Biochemist: The target is the MbtH protein: MSFDNENGTFKVLVNHEEQYSLWPSYKSVPGGWQDVGVEGDKETCLAYINTHWTDMRPLSLRQAMDQ

The starting design is an 82-residue minibinder: MNELKEFRRERFNEKKEQVKDLPESEKERELKIIRESLRVTVKNYEIAMKKASEEDKEFIDELYMVIIEMMTDRMFDIMLNQ

How does it sit?

Structural biologist: Its third helix lies across target Phe3, Trp23, Trp33 and Trp53. The second meets the target between Arg57 and Met65, and the first reaches target Asp4 and Leu46. All structures and outcomes here are computed, and would need experiments to confirm them.

Biochemist: The first trial makes Glu69→Lys and Met71→Gln in the binder's third helix. What happens to the bound state?

Structural biologist: It is predicted to be stabilised, so this becomes the working design. Position 69 has no lasting target contact either way, and Gln71 grazes target Gln19 and Met56 as methionine does. The contacts don't explain the gain.

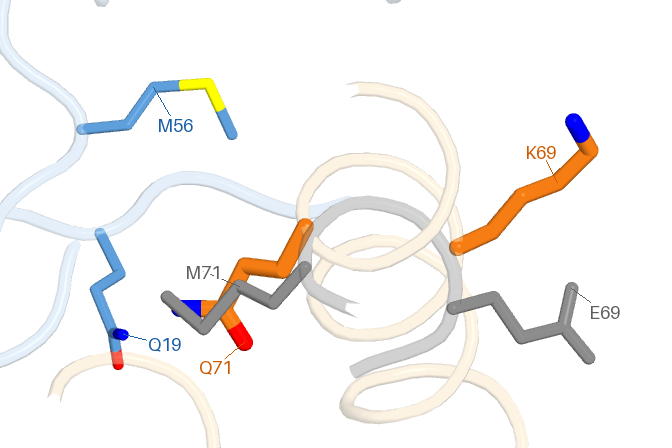
Met71→Gln and Glu69→Lys, with old side chains gray, new ones orange, and target Gln19 and Met56 blue. Throughout, dashed lines are the polar contacts of just the one model drawn; a bond that most other predictions lack is treated as absent in the text.

Biochemist: How does Arg29→Gln with Ser37→Lys, in the second helix, fare against that?

Structural biologist: Far worse in the prediction. Gln29 loses a faint contact with target Met65. Ser37 rests against target Pro58, whereas lysine only skims it, and the binder shifts. Lysine may be too long for that spot.

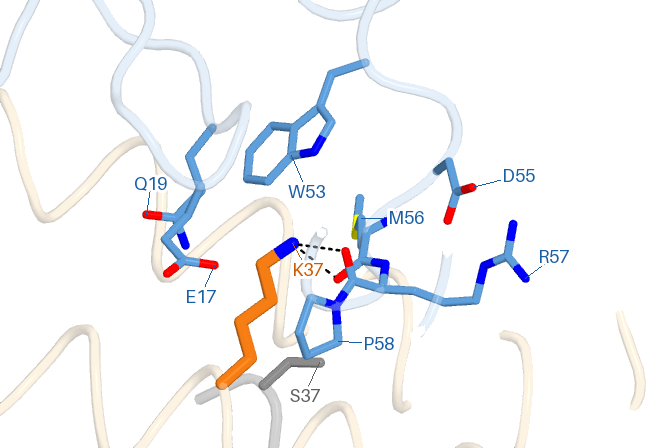
Ser37→Lys with target Glu17, Gln19, Asp55 and Pro58.

Biochemist: How does binding shift, if at all, with Arg29→Tyr and Val40→Tyr?

Structural biologist: Predicted binding shifts downward. Position 29 still just brushes target Met65, while Tyr40 keeps valine's contact with target Pro58 and adds Leu61. Nothing there accounts for the loss.

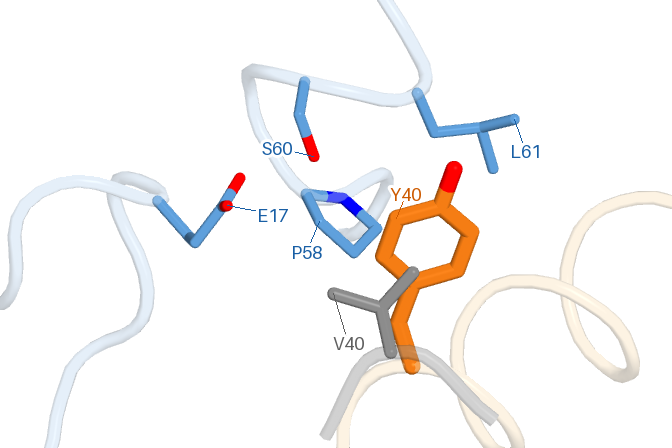
Val40→Tyr with target Pro58, Ser60 and Leu61.

Biochemist: Does Ser37→Lys with Glu55→Lys gain or lose affinity?

Structural biologist: It loses much of its predicted affinity. Beforehand, Ser37 meets target Pro58 and Glu55 grazes target Lys27. The variant cannot be placed reliably, so its contacts are unknown, although Lys37 is again a suspect.

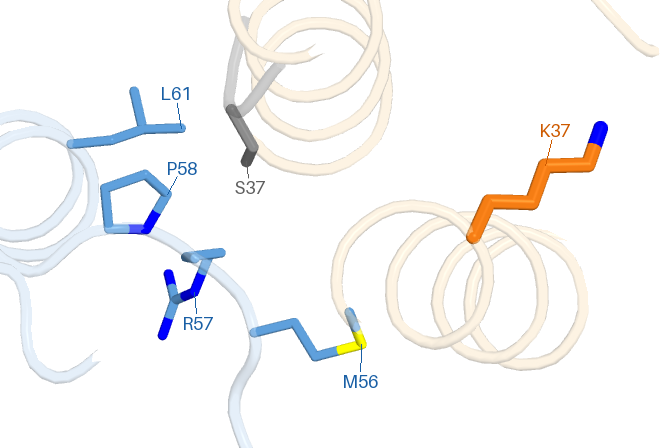
Ser37→Lys laid onto the working design's pose, with target Met56, Arg57 and Pro58.

Biochemist: Could Glu36→Ser with Met70→Thr boost binding?

Structural biologist: No, it is expected to reduce binding. Ser36 still meets target Leu61, and Thr70 still meets target Trp53 and Met56. The shorter, polar replacements may cover those hydrophobic residues less well.

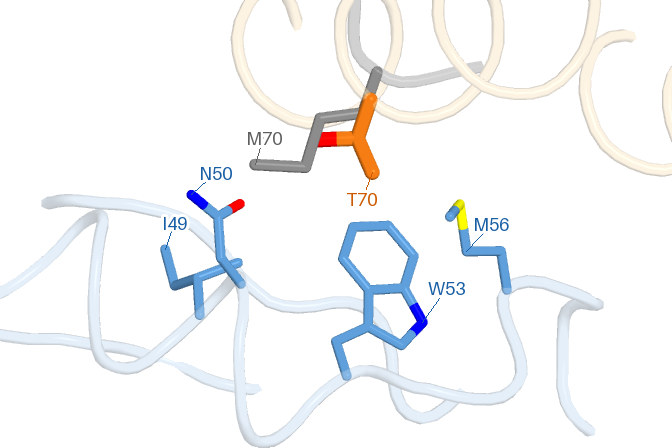
Met70→Thr with target Ile49, Asn50, Trp53 and Met56.

Biochemist: What do Ser37→Gln and Glu62→Trp do to the bound state?

Structural biologist: It is strongly destabilised in the model. Gln37 keeps target Pro58 and adds Met56 and Arg57, with a hydrogen bond to the Met56 backbone. In the third helix, Trp62 keeps target Phe3 but loses Ser2. Extra bulk at either site could outweigh the new bond.

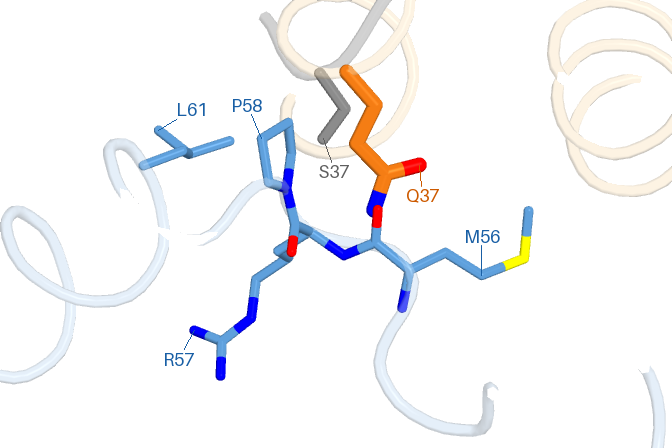
Ser37→Gln with target Met56, Arg57 and Pro58.

Biochemist: How does Ile33→Phe with Val40→Ile fare?

Structural biologist: About equally, by prediction, so the working design stays. Phe33 keeps target Met65 but loses Arg57, and Ile40 sits against target Pro58 as valine does. These second-helix sites seem to tolerate some hydrophobic exchange.

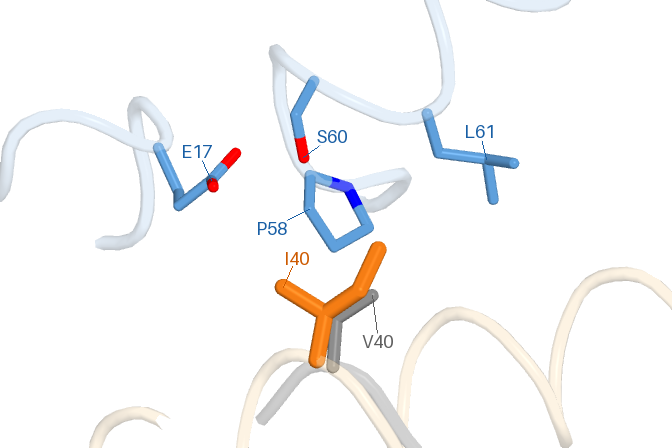
Val40→Ile with target Pro58, Ser60 and Leu61.

Biochemist: Does binding shift with Glu55→Gln and Leu63→Gln?

Structural biologist: Computed binding drops sharply. Position 55 still grazes target Lys27. Leu63 nestles against target Ser21, Trp23 and Trp33; glutamine loses Trp33, though it reaches target Phe3 and hydrogen-bonds to Ser21 and the Leu22 backbone. Those bonds probably cannot repay burying a polar amide among aromatic rings.

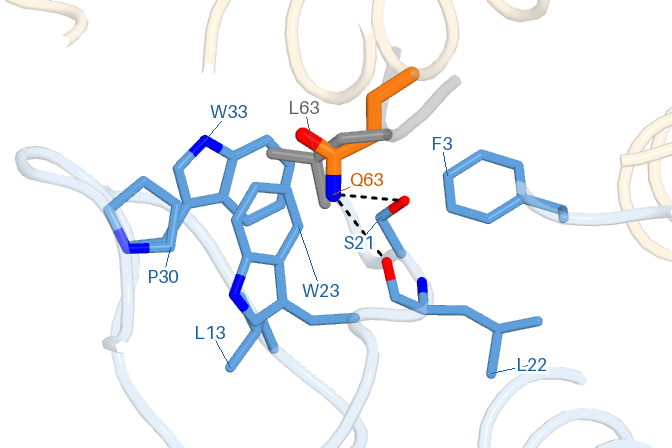
Leu63→Gln with target Ser21, Leu22, Trp23 and Trp33.

Biochemist: Is affinity gained or lost with Thr41→Leu and Leu63→Ile?

Structural biologist: A large loss is predicted. In the second helix, Leu41 cannot make threonine's hydrogen bond to target Gln19. Ile63 keeps leucine's neighbours and adds target Phe3, but its backbone no longer bonds to target Ser21. Either missing bond could matter.

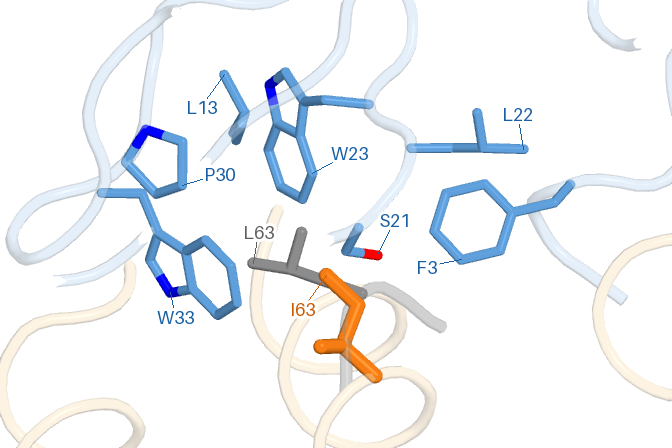
Leu63→Ile with target Phe3, Ser21, Trp23 and Trp33.

Biochemist: Could Ile33→Asp with Ile60→Leu strengthen binding?

Structural biologist: No, modelled binding is far weaker. The partners are unchanged: target Arg57 and Met65 for position 33, and target Trp23 and Pro30 for position 60. Partly burying aspartate's charge may be costly, or leucine may fit less well.

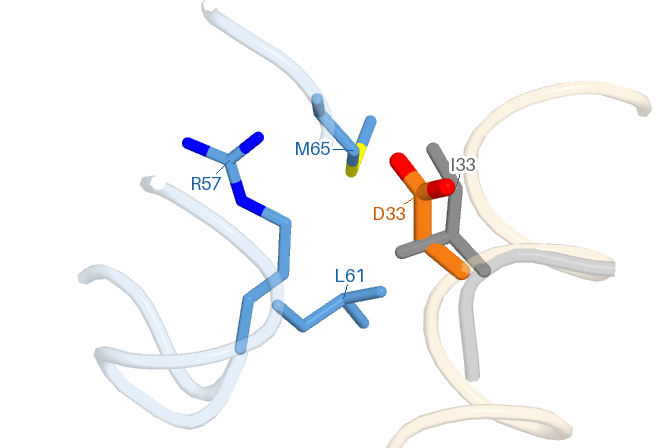
Ile33→Asp with target Arg57, Leu61 and Met65.

Biochemist: How do Arg29→Ala and Glu36→Arg affect the bound state?

Structural biologist: Its predicted stability is essentially unaltered, and neither is kept. Ala29 gives up only a glancing contact with target Met65. Arg36 leans on target Leu61 as glutamate does, suggesting that this contact depends little on charge.

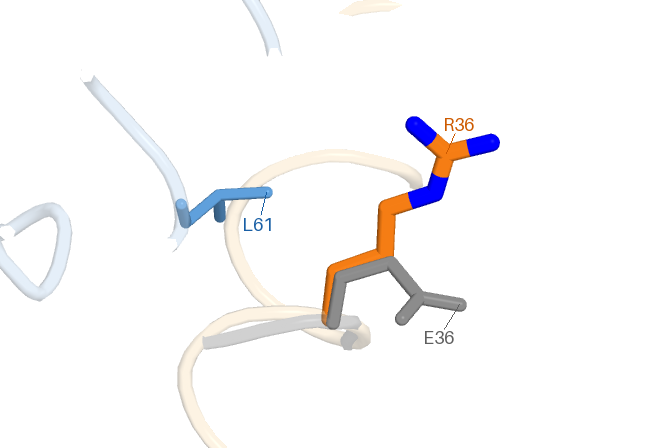
Glu36→Arg with target Leu61.

Biochemist: How does Glu55→Lys with Tyr64→Glu compare with the working design?

Structural biologist: It is predicted to fare far worse. Lys55 loses a light touch on target Lys27, and Glu64 loses tyrosine's contact with target Trp33. The binder moves, separating its Ile60 from target Trp23 and its Leu63 from target Ser21. The tyrosine ring plausibly helps seat the third helix.

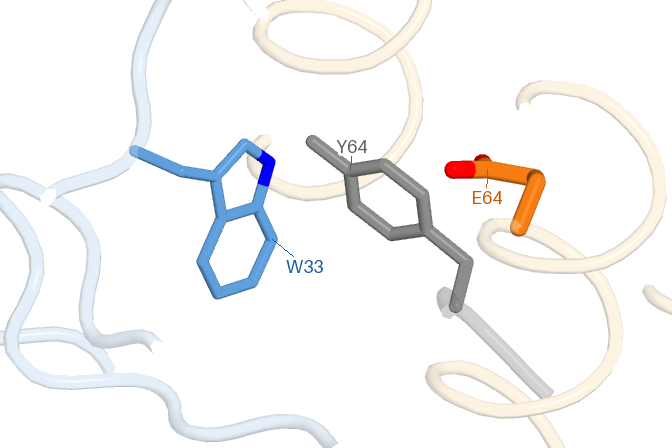
Tyr64→Glu with target Trp33.

Biochemist: Which way, if any, does binding move with Val40→Lys and Glu62→Lys?

Structural biologist: Downward, in the model. Lys40 keeps target Pro58 and adds a hydrogen bond to Ser60, while Lys62 keeps target Phe3 and forms a salt bridge with Asp4. However, position 62 loses target Ser2, and binder Glu36 loses target Leu61. The new polar contacts may not compensate.

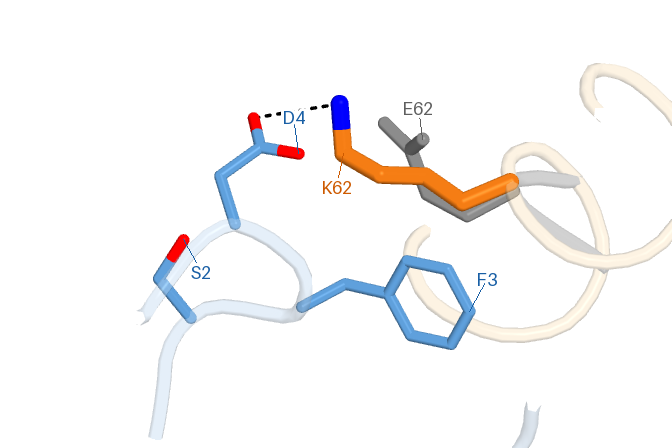
Glu62→Lys with target Ser2, Phe3 and Asp4.

Biochemist: Does Leu63→Ser with Gln71→Asp gain or lose affinity?

Structural biologist: It loses predicted affinity. Ser63 hydrogen-bonds to target Ser21 and still touches Trp33, but no longer Trp23. Asp71 grazes target Met56 without reaching Gln19. Serine probably leaves some of leucine's hydrophobic space unfilled.

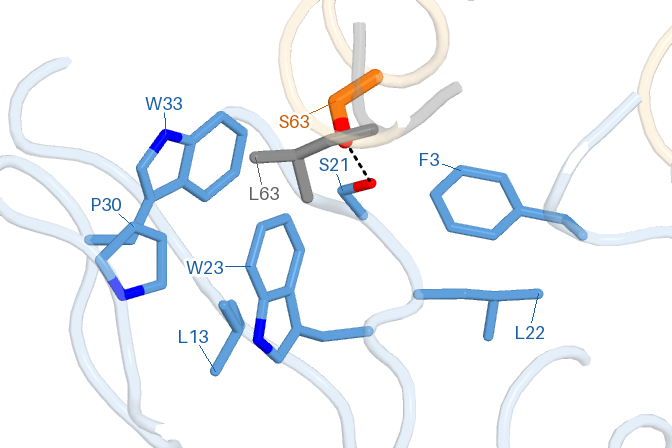
Leu63→Ser with target Ser21, Trp23 and Trp33.

Biochemist: Could Thr41→Val with Val66→Met boost binding?

Structural biologist: No, weaker binding is expected. Met66 trades target Ser21 for Leu22 and Leu46. Val41 has threonine's shape but lacks the hydroxyl that bonds to target Gln19, which again suggests that bond is useful.

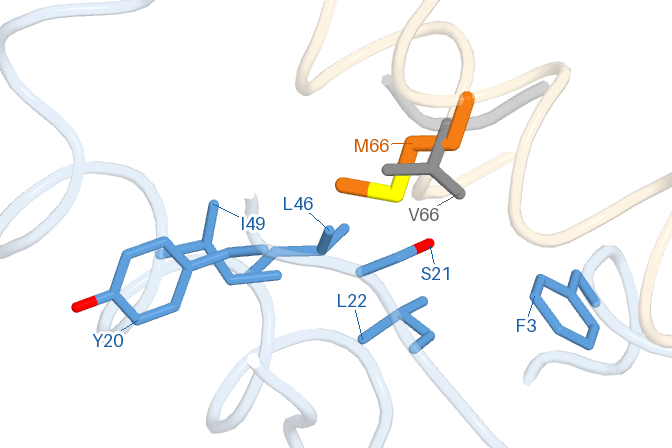
Val66→Met with target Ser21, Leu22 and Leu46.

Biochemist: What is the impact of Glu55→Asp and Asp56→Glu on the bound state?

Structural biologist: It is computed to be about as stable, so the working design stands. Both third-helix positions let go of target Lys27, which costs the salt bridge from Asp56. That charge pair apparently contributes little.

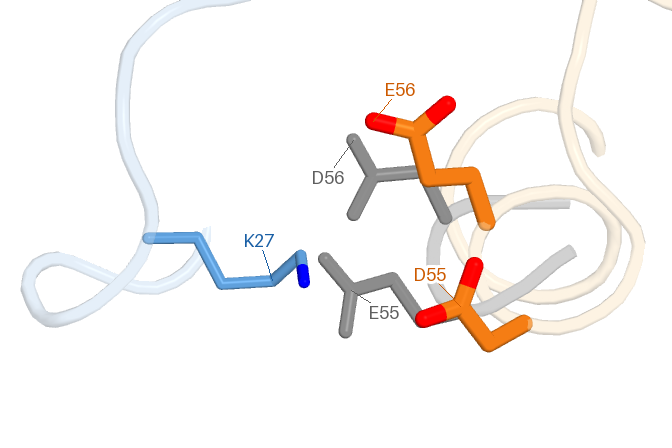
Asp56→Glu and Glu55→Asp with target Lys27.

Biochemist: How does Ser37→Thr with Asp56→Asn fare?

Structural biologist: Better in the prediction, and both join the working design. Thr37 stays against target Pro58, with an extra methyl group. Asn56 exchanges the salt bridge to target Lys27 for a hydrogen bond and also meets target Trp23. Elsewhere, binder Leu63, Met70 and Gln71 gain target Phe3, Asn50 and Trp53, respectively. The fit may be snugger, though neither substitution can take sole credit.

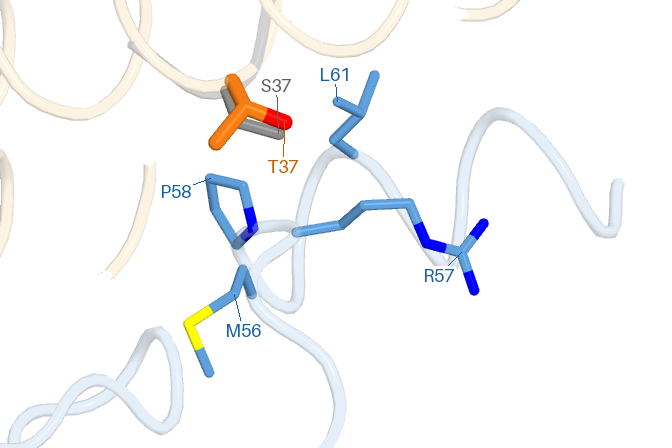
Ser37→Thr with target Met56, Arg57, Pro58 and Leu61.

Biochemist: Which design is best overall?

Structural biologist: The one carrying Ser37→Thr, Asp56→Asn, Glu69→Lys and Met71→Gln. It has a confidently modelled interface and is predicted to bind far better than the start.

Its sequence is: MNELKEFRRERFNEKKEQVKDLPESEKERELKIIRETLRVTVKNYEIAMKKASEENKEFIDELYMVIIKMQTDRMFDIMLNQ

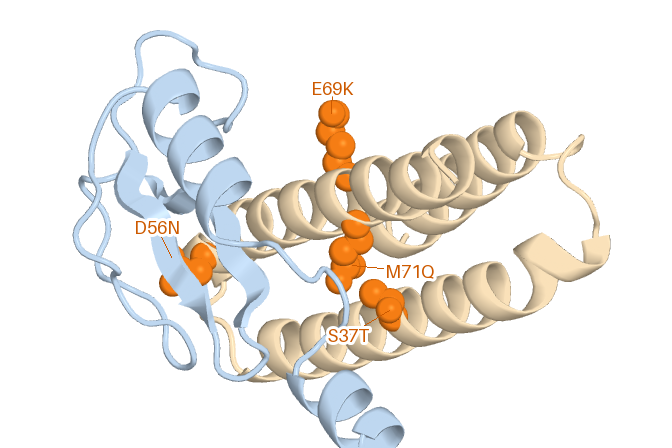
The final complex, with the target pale blue, the binder pale orange and the substituted side chains as orange spheres.

Biochemist: So what does this target want from a binder?

Structural biologist: Substitutions come in pairs here, so preferences at single positions are inferences. The predictions favor a hydrophobic face on the third helix: Phe59 and Ile60 against target Trp23, Leu63 against target Trp23 and Trp33, Tyr64 against target Trp33, and Ile67 and Met70 against target Trp53. On the second helix they favor a small residue such as threonine at 37, beside target Pro58, and nonpolar side chains at 33 and 40.

Around that core, the favored design makes hydrogen bonds from Thr41 to target Gln19, Asn56 to target Lys27, Glu62 to target Ser2 and Phe3, and Gln71 to the backbone of target Met56. Binder positions 29 and 36 seem more forgiving.

The predictions argue against long side chains at 37, replacing Leu63 or Glu62, putting acidic residues at 33 or 64, and removing the hydroxyl at 41. They also give little reason to trade a good hydrophobic fit for an extra hydrogen bond.